Researcher: The target is the addiction module toxin RelE from Thiotrichales: MWQTVTETPTFSKIADKFLDEVTKEELIEYIANNPTAGDIIQGTGGCRKLRWKRAGTGKSSGIRTIYYFYNEQNPIYLLLAYPKSVIDNITDETKNILKQSVSKLKGGML

The starting nanobody is: QVQLVESGGGLVQAGGSLRLSCAVSGRTLGIHTVGWFRQAPGKEREFVAGISWSGGSTYVADSAKGRFTISRDNAKNSVYLQMDSLKPEDTALYYCAAATLLYDRSTGEFELEVYWGQGTQVTVSS

Computed backbone of the complex, before any changes:
Amino acid sequence: MWQTVTETPTFSKIADKFLDEVTKEELIEYIANNPTAGDIIQGTGGCRKLRWKRAGTGKSSGIRTIYYFYNEQNPIYLLLAYPKSVIDNITDETKNILKQSVSKLKGGML
Amino acid sequence: QVQLVESGGGLVQAGGSLRLSCAVSGRTLGIHTVGWFRQAPGKEREFVAGISWSGGSTYVADSAKGRFTISRDNAKNSVYLQMDSLKPEDTALYYCAAATLLYDRSTGEFELEVYWGQGTQVTVSS
């Protein structure tokens, strides 16, 4: 891994519920190597949403990962995950909470 | 907790229609989405359709597009799946599910939970 990736407790709890360990490791490695692959979510202060889909697991037919990447000098923060099938878009309230979280993270960045 | 009760399943000939209902009750605060899943014998549970609780936006799986319509009645706290042009491969146990997404200010974390009904059987004869 070239980029450090940090899981928040929220991400870990949800990802462990919906992804097996191998698939979770593949997702994290993909983000670490492709930090800008996710689409910017407007209204979140720069959070990105990445679709992750893999064949054959049965736990996930599609999961979304919300993460924050600022630059290569700081960890990538995995903030939230959810299955596409039960949440298509996050609410404006959730986007605002994510924006506040990003603001706190940036305050501690180099 | 959220409670979900499905109804409306049954036996129908290919090309026919059914309407499934999901009555939603209990603690509904924080419900983000309600949707339908199905599981045929020996197969994994798969998404069929979902509807946003607040905005009414709908999402339908590719296998059901053009044939199934999801809707809701807020007065009855109910979600409906209208299934038209049914095929034998639609035979499955159909589940209603609700996703809640709540922010816990004390921990600073989101809590995602998914609640399931017990299911209603749909059988499509050829």

All structures and binding outcomes here are computed predictions, not measurements.

Round 1 makes p.Glu109Gly and p.Leu112Phe in the binder's CDR3 loop, numbering sequentially along the chain. What happens?

Modeller: The starting binder has no reliable placement on RelE, so its contacts are unknown. The variant ranks lower and is also unplaced. The start remains the working design, which only a higher-ranking variant replaces.

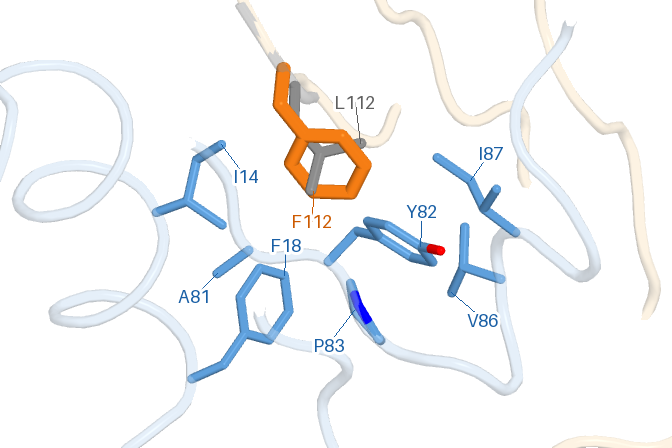
Binder change p.Leu112Phe near target Ile14, Phe18 and Val86, with the old side chain gray, the new orange and target residues blue. These views use one predicted model apiece and draw its polar contacts as dashes; the discussion ignores those that don't recur across predictions.

Researcher: Round 2 tries p.Leu112Tyr with p.Glu113Ser.

Modeller: Predicted affinity decreases. Both variants with an aromatic ring at 112 lose, but uncertain placement and accompanying changes leave the cause open.

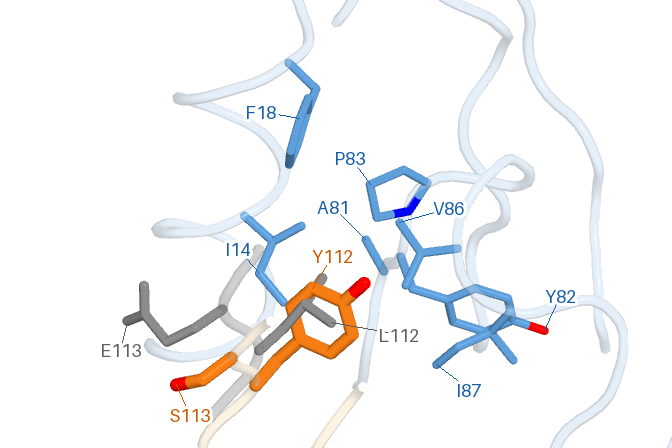
Changes p.Leu112Tyr and p.Glu113Ser, with target Ile14, Phe18 and Val86.

Researcher: What about round 3, with p.Thr33Arg in CDR1, p.Glu109Asp and p.Leu112Asn?

Modeller: The trio is predicted to destabilize the complex. There are no dependable contacts to explain why.

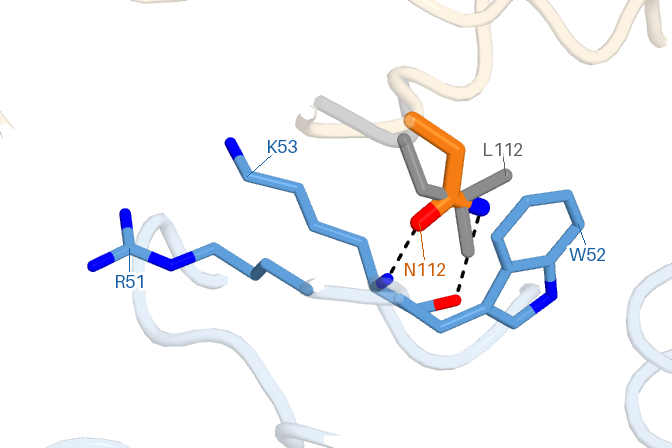
Change p.Leu112Asn near target Arg51, Trp52 and Lys53, with the old binder overlaid on the new pose.

Researcher: Round 4 introduces two threonines, p.His32Thr and p.Glu111Thr.

Modeller: Predicted affinity is lower, and the binder's position stays unresolved.

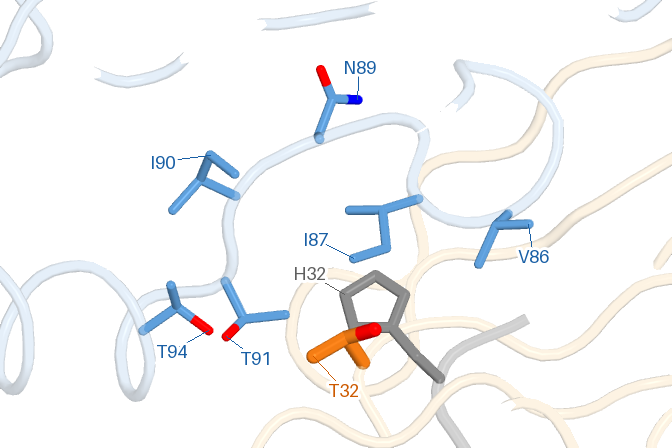
Change p.His32Thr, with target Ile87, Thr91 and Thr94.

Researcher: And p.Thr33Pro with p.Glu113Asp in round 5?

Modeller: That pair ranks lower. Proline restricts the backbone, but the pose is too uncertain to tell whether that matters here.

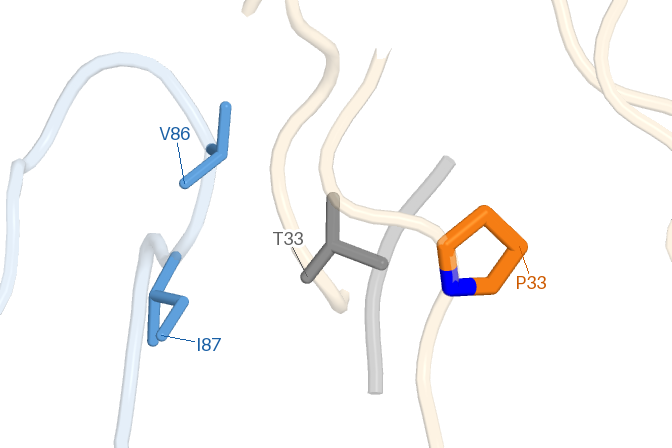
Change p.Thr33Pro, with target Val86 and Ile87.

Researcher: Round 6 alters CDR3 through p.Leu101Tyr, p.Tyr103Gln and p.Phe110Ser.

Modeller: Predicted affinity decreases, again without a trustworthy arrangement of the chains.

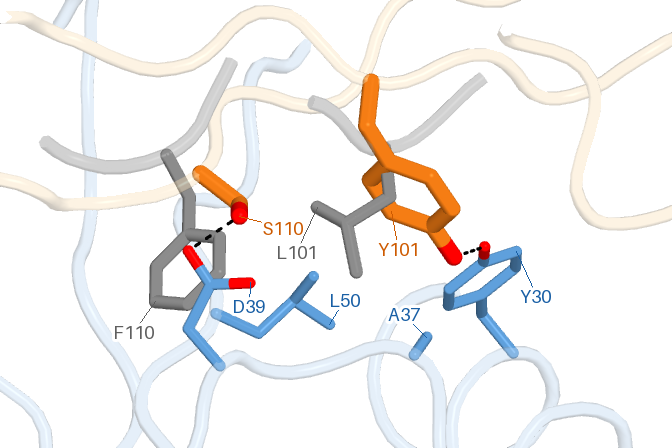
Changes p.Phe110Ser and p.Leu101Tyr near target Tyr30 and Leu50, with the old binder overlaid on the new pose.

Researcher: Round 7 combines p.Thr33Pro, p.Tyr59Leu in CDR2, and p.Glu113Tyr.

Modeller: It ranks lower, and its contacts are uncertain too. The working design is still the starting sequence.

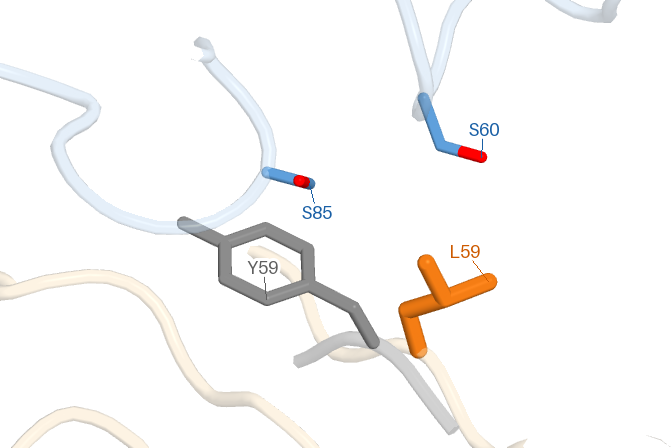
Change p.Tyr59Leu near target Ser60 and Ser85, with the old binder overlaid on the new pose.

Researcher: How do p.Ala99Tyr and p.Glu109Leu, both in CDR3, fare in round 8?

Modeller: Predicted affinity is far higher, and both enter the working design. The binder now has a defined position, with Tyr99 against target Val86 and Leu109 against target Pro9. A ring reaches farther than alanine, and leucine plausibly suits a nonpolar surface better than charged glutamate. Either change, or both, could be responsible.

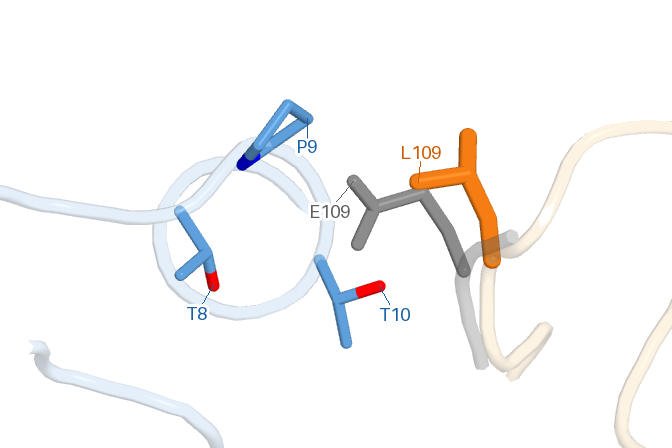
Change p.Glu109Leu, with target Thr8, Pro9 and Thr10.

Researcher: Round 9 makes p.Leu101Thr, p.Leu102Asp and p.Phe110Ile. What do the old residues touch?

Modeller: Leu101 meets target Ile87, while Leu102 has no consistent partner. Phe110 lies against target Thr10, Leu80, Thr94 and Ile97, with a backbone hydrogen bond to Thr10. Predicted affinity increases, and all three changes are kept.

The binder shifts. Thr101 contacts and hydrogen-bonds to target Thr94, and Asp102 grazes target Ile97. Ile110 sits among target Leu80, Ile97 and Leu98, with backbone hydrogen bonds to target Thr10 and Ser101. Binder His32 and Glu111 gain hydrogen bonds to target Thr94 and Thr10 respectively, and Leu109 reaches target Thr8, though Leu112 leaves target Phe18. Added polar pairing around a compact hydrophobic contact may explain the gain.

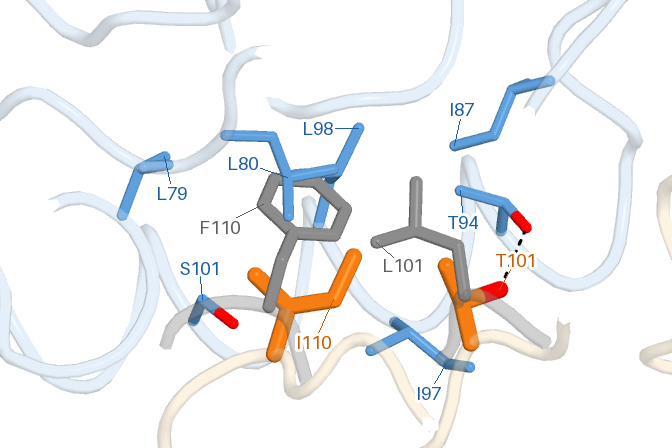
Changes p.Phe110Ile and p.Leu101Thr near target Leu80, Thr94 and Ile97, with the old binder overlaid on the new pose.

Researcher: Round 10 tries p.Tyr99Thr and p.Thr101Leu, at the contacts with target Val86 and Thr94.

Modeller: They are predicted to destabilize the complex greatly. Thr99 hardly reaches target Val86. Leu101 touches target Leu80, Ile87 and Thr94 but lacks the hydrogen bond. Binder Thr33 also loses its bond to target Ser85, and Ser52 its contact with target Asp88. Extra nonpolar contact apparently cannot make up for these losses.

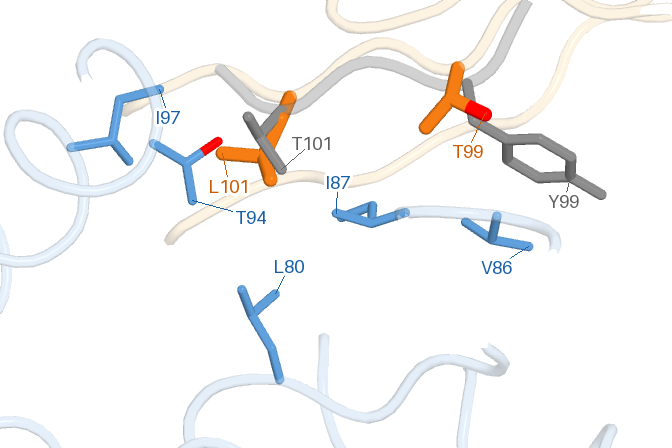
Changes p.Thr101Leu and p.Tyr99Thr, with target Val86, Ile87 and Thr94.

Researcher: What about p.Arg27Leu and p.Ile110Tyr in round 11?

Modeller: Arg27 in CDR1 forms a salt bridge with target Glu93, and Ile110 occupies the patch of target Leu80, Ile97 and Leu98. The variant ranks far lower and can no longer be placed reliably. Removing the charge pair could hurt, as could bringing a hydroxyl-bearing ring into a hydrophobic site.

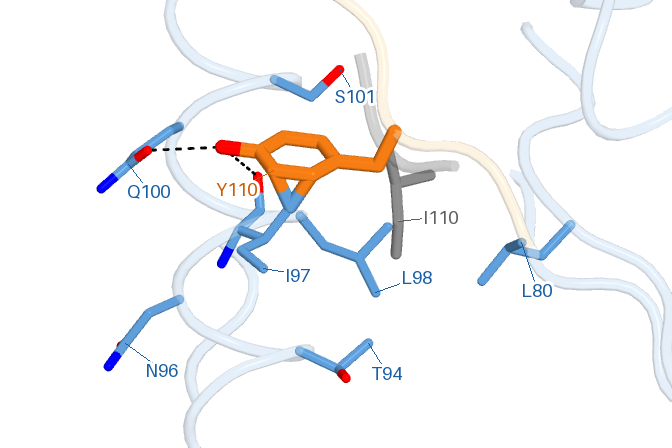
Change p.Ile110Tyr, with target Leu80, Ile97 and Leu98.

Researcher: Round 12 brings p.His32Asn and p.Glu113Leu.

Modeller: His32 rests on target Ile87 and hydrogen-bonds to target Thr94; Glu113 has no lasting contact. The pair is predicted to stabilize the complex and joins the working design. Asn32 keeps only the Ile87 contact, Leu113 finds no regular partner, and binder Glu111 loses its bond to target Thr10. These contacts do not explain the improvement.

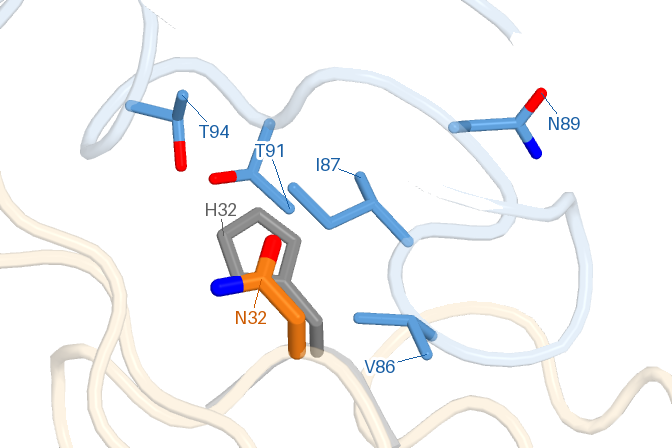
Change p.His32Asn, with target Ile87 and Thr94.

Researcher: Round 13 makes p.Gly108Val, p.Leu109Pro and p.Glu111Gln.

Modeller: Leu109 nestles against target Thr8, Ser101, Lys104 and Leu105. Gly108 skims target Gln100, Ser101 and Lys104, and Glu111 brushes target Thr10. Predicted affinity decreases sharply. Val108 reaches target Thr8 and Gln111 stays marginal, but Pro109 retains only target Ser101. Losing leucine's reach is a likely cause, perhaps compounded by a stiffer loop.

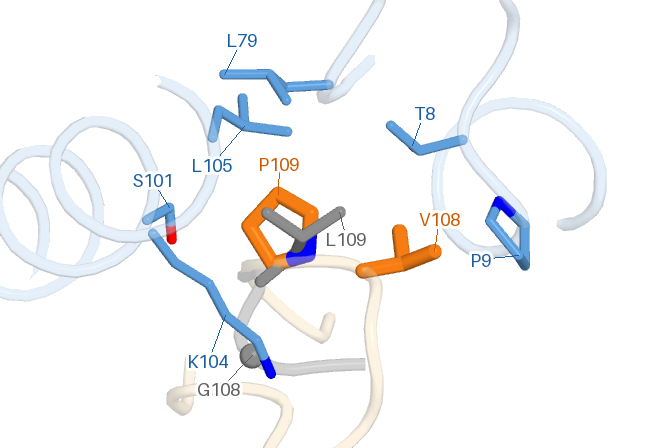
Changes p.Leu109Pro and p.Gly108Val, with target Thr8, Ser101, Lys104 and Leu105.

Researcher: And round 14, p.Asp102Met with p.Thr107Gln?

Modeller: Asp102 only grazes target Ile97, as Thr107 does target Pro9 and Lys104. Predicted affinity is much lower, and the binding position becomes uncertain. Such light contacts do not account for so large a loss.

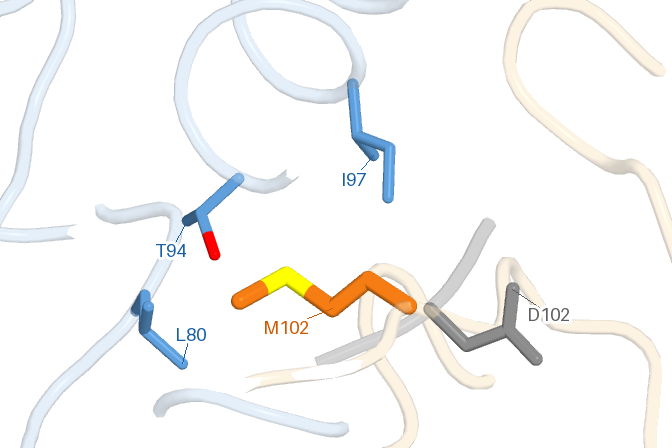
Change p.Asp102Met, with target Leu80, Thr94 and Ile97.

Researcher: Round 15 pairs p.Leu29Arg with p.Ile110Tyr.

Modeller: Leu29 leans on target Glu93, and Ile110 holds its hydrophobic patch. This ranks far lower, with no dependable placement. Tyr110 is the common suspect with round 11, although it never appears alone. Phenylalanine sits there in round 8's well-defined complex, so the hydroxyl or the shifted pose may matter more than the ring itself.

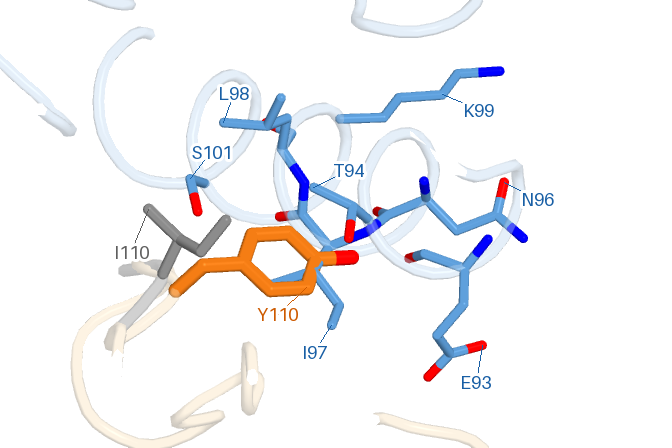
Change p.Ile110Tyr near target Ile97, Leu98 and Ser101, with the variant overlaid on the earlier pose.

Researcher: What do p.Arg105Tyr and p.Val114Ile do in round 16?

Modeller: Arg105 has no persistent partner, and Val114 just reaches target Lys17. Predicted affinity is essentially unchanged, so the working design stays. Neither new residue engages RelE steadily, suggesting that these CDR3 positions are peripheral.

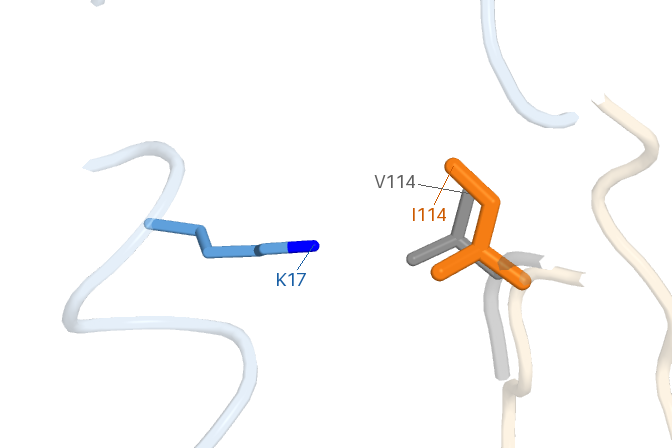
Change p.Val114Ile, with target Lys17.

Researcher: Round 17 combines p.Gly30Ile with p.Val114Ile.

Modeller: Gly30 lightly touches target Glu93, as Val114 does target Lys17. The variant ranks about the same and is not kept. Neither isoleucine makes a stable contact, and binder Leu29 slips off target Glu93, so that contact may be dispensable.

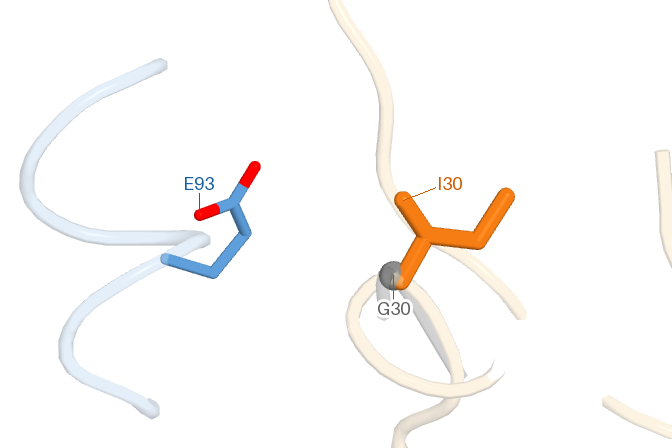
Change p.Gly30Ile, with target Glu93.

Researcher: Round 18 tries p.Gly30Tyr and p.Tyr59Leu.

Modeller: Gly30 borders target Glu93. Tyr59 covers target Lys84, Ser85 and Asp88, hydrogen-bonding to the aspartate. The changes are predicted to destabilize the complex strongly. Tyr30 meets target Glu93 and binder Phe47 gains target Ser85, but Leu59 keeps only that serine. Binder Leu29 loses target Glu93, and Leu109 loses target Ser101 and Lys104. Tyrosine's ring and hydroxyl at 59 probably suit this polar loop better, though the change at 30 may contribute.

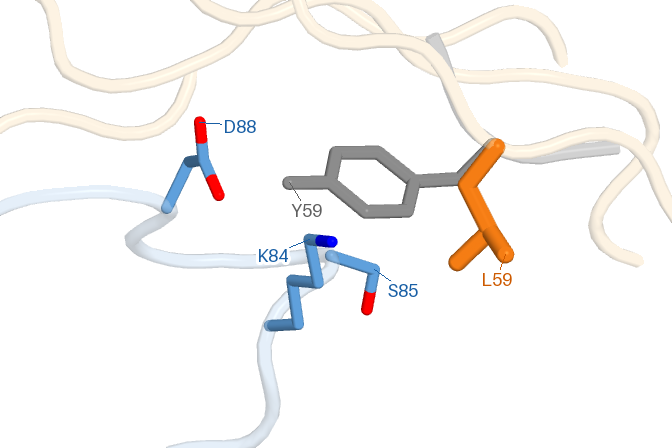
Change p.Tyr59Leu, with target Lys84, Ser85 and Asp88.

Researcher: How about p.Arg27Tyr and p.Thr33Trp in round 19?

Modeller: Arg27 pairs with target Glu93. Thr33 hydrogen-bonds to the backbone of target Ser85 and Val86 and rests against the valine. Predicted affinity is far lower. Tyr27 replaces the salt bridge with a hydrogen bond. Trp33 preserves threonine's contacts, and new ones appear elsewhere with target Thr91 and Thr10, but binder Tyr59 loses target Lys84 and Asp88. The missing charge, or tryptophan's bulk displacing Tyr59, could be responsible.

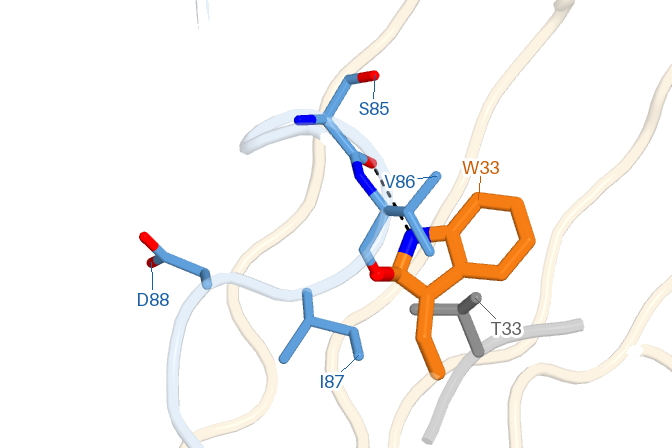
Change p.Thr33Trp, with target Ser85, Val86 and Asp88.

Researcher: Which design is best overall?

Modeller: The working design from round 12, which ranks far higher than the start. It carries p.His32Asn, p.Ala99Tyr, p.Leu101Thr, p.Leu102Asp, p.Glu109Leu, p.Phe110Ile and p.Glu113Leu.

Its sequence is: QVQLVESGGGLVQAGGSLRLSCAVSGRTLGINTVGWFRQAPGKEREFVAGISWSGGSTYVADSAKGRFTISRDNAKNSVYLQMDSLKPEDTALYYCAAYTTDYDRSTGLIELLVYWGQGTQVTVSS

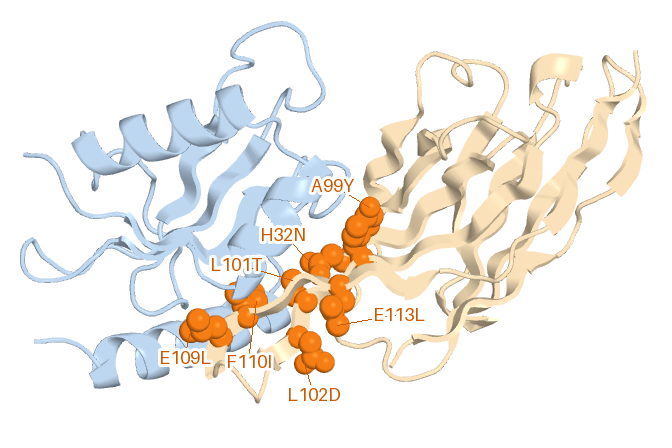
The final complex, with the target pale blue, the binder pale orange and side chains that differ from the start as orange spheres.

Researcher: What does this target want from a binder?

Modeller: The predictions favor hydrophobic CDR3 anchors: Leu109 between target Thr8 and the helix bearing Leu105, Ile110 on target Leu80, Ile97 and Leu98, and Tyr99 on target Val86. Tyr103 adds contact with target Ile97 and Gln100, and Leu112 with target Ile14 and Val86.

Around these, they favor matched polar groups: positive Arg27 for target Glu93, Thr101 for target Thr94, small Thr33 for the backbone of target Ser85 and Val86, and the hydroxyls of Ser57 and Tyr59 for target Asp88.

They disfavor variants with proline at binder position 109, tyrosine at 110, smaller residues at 59 or 99, or no positive charge at 27. Even lightly contacting Asp102 and Thr107 deserve caution, whereas 105 and 114 appear tolerant. Because every round combines changes, each single-position preference remains an inference.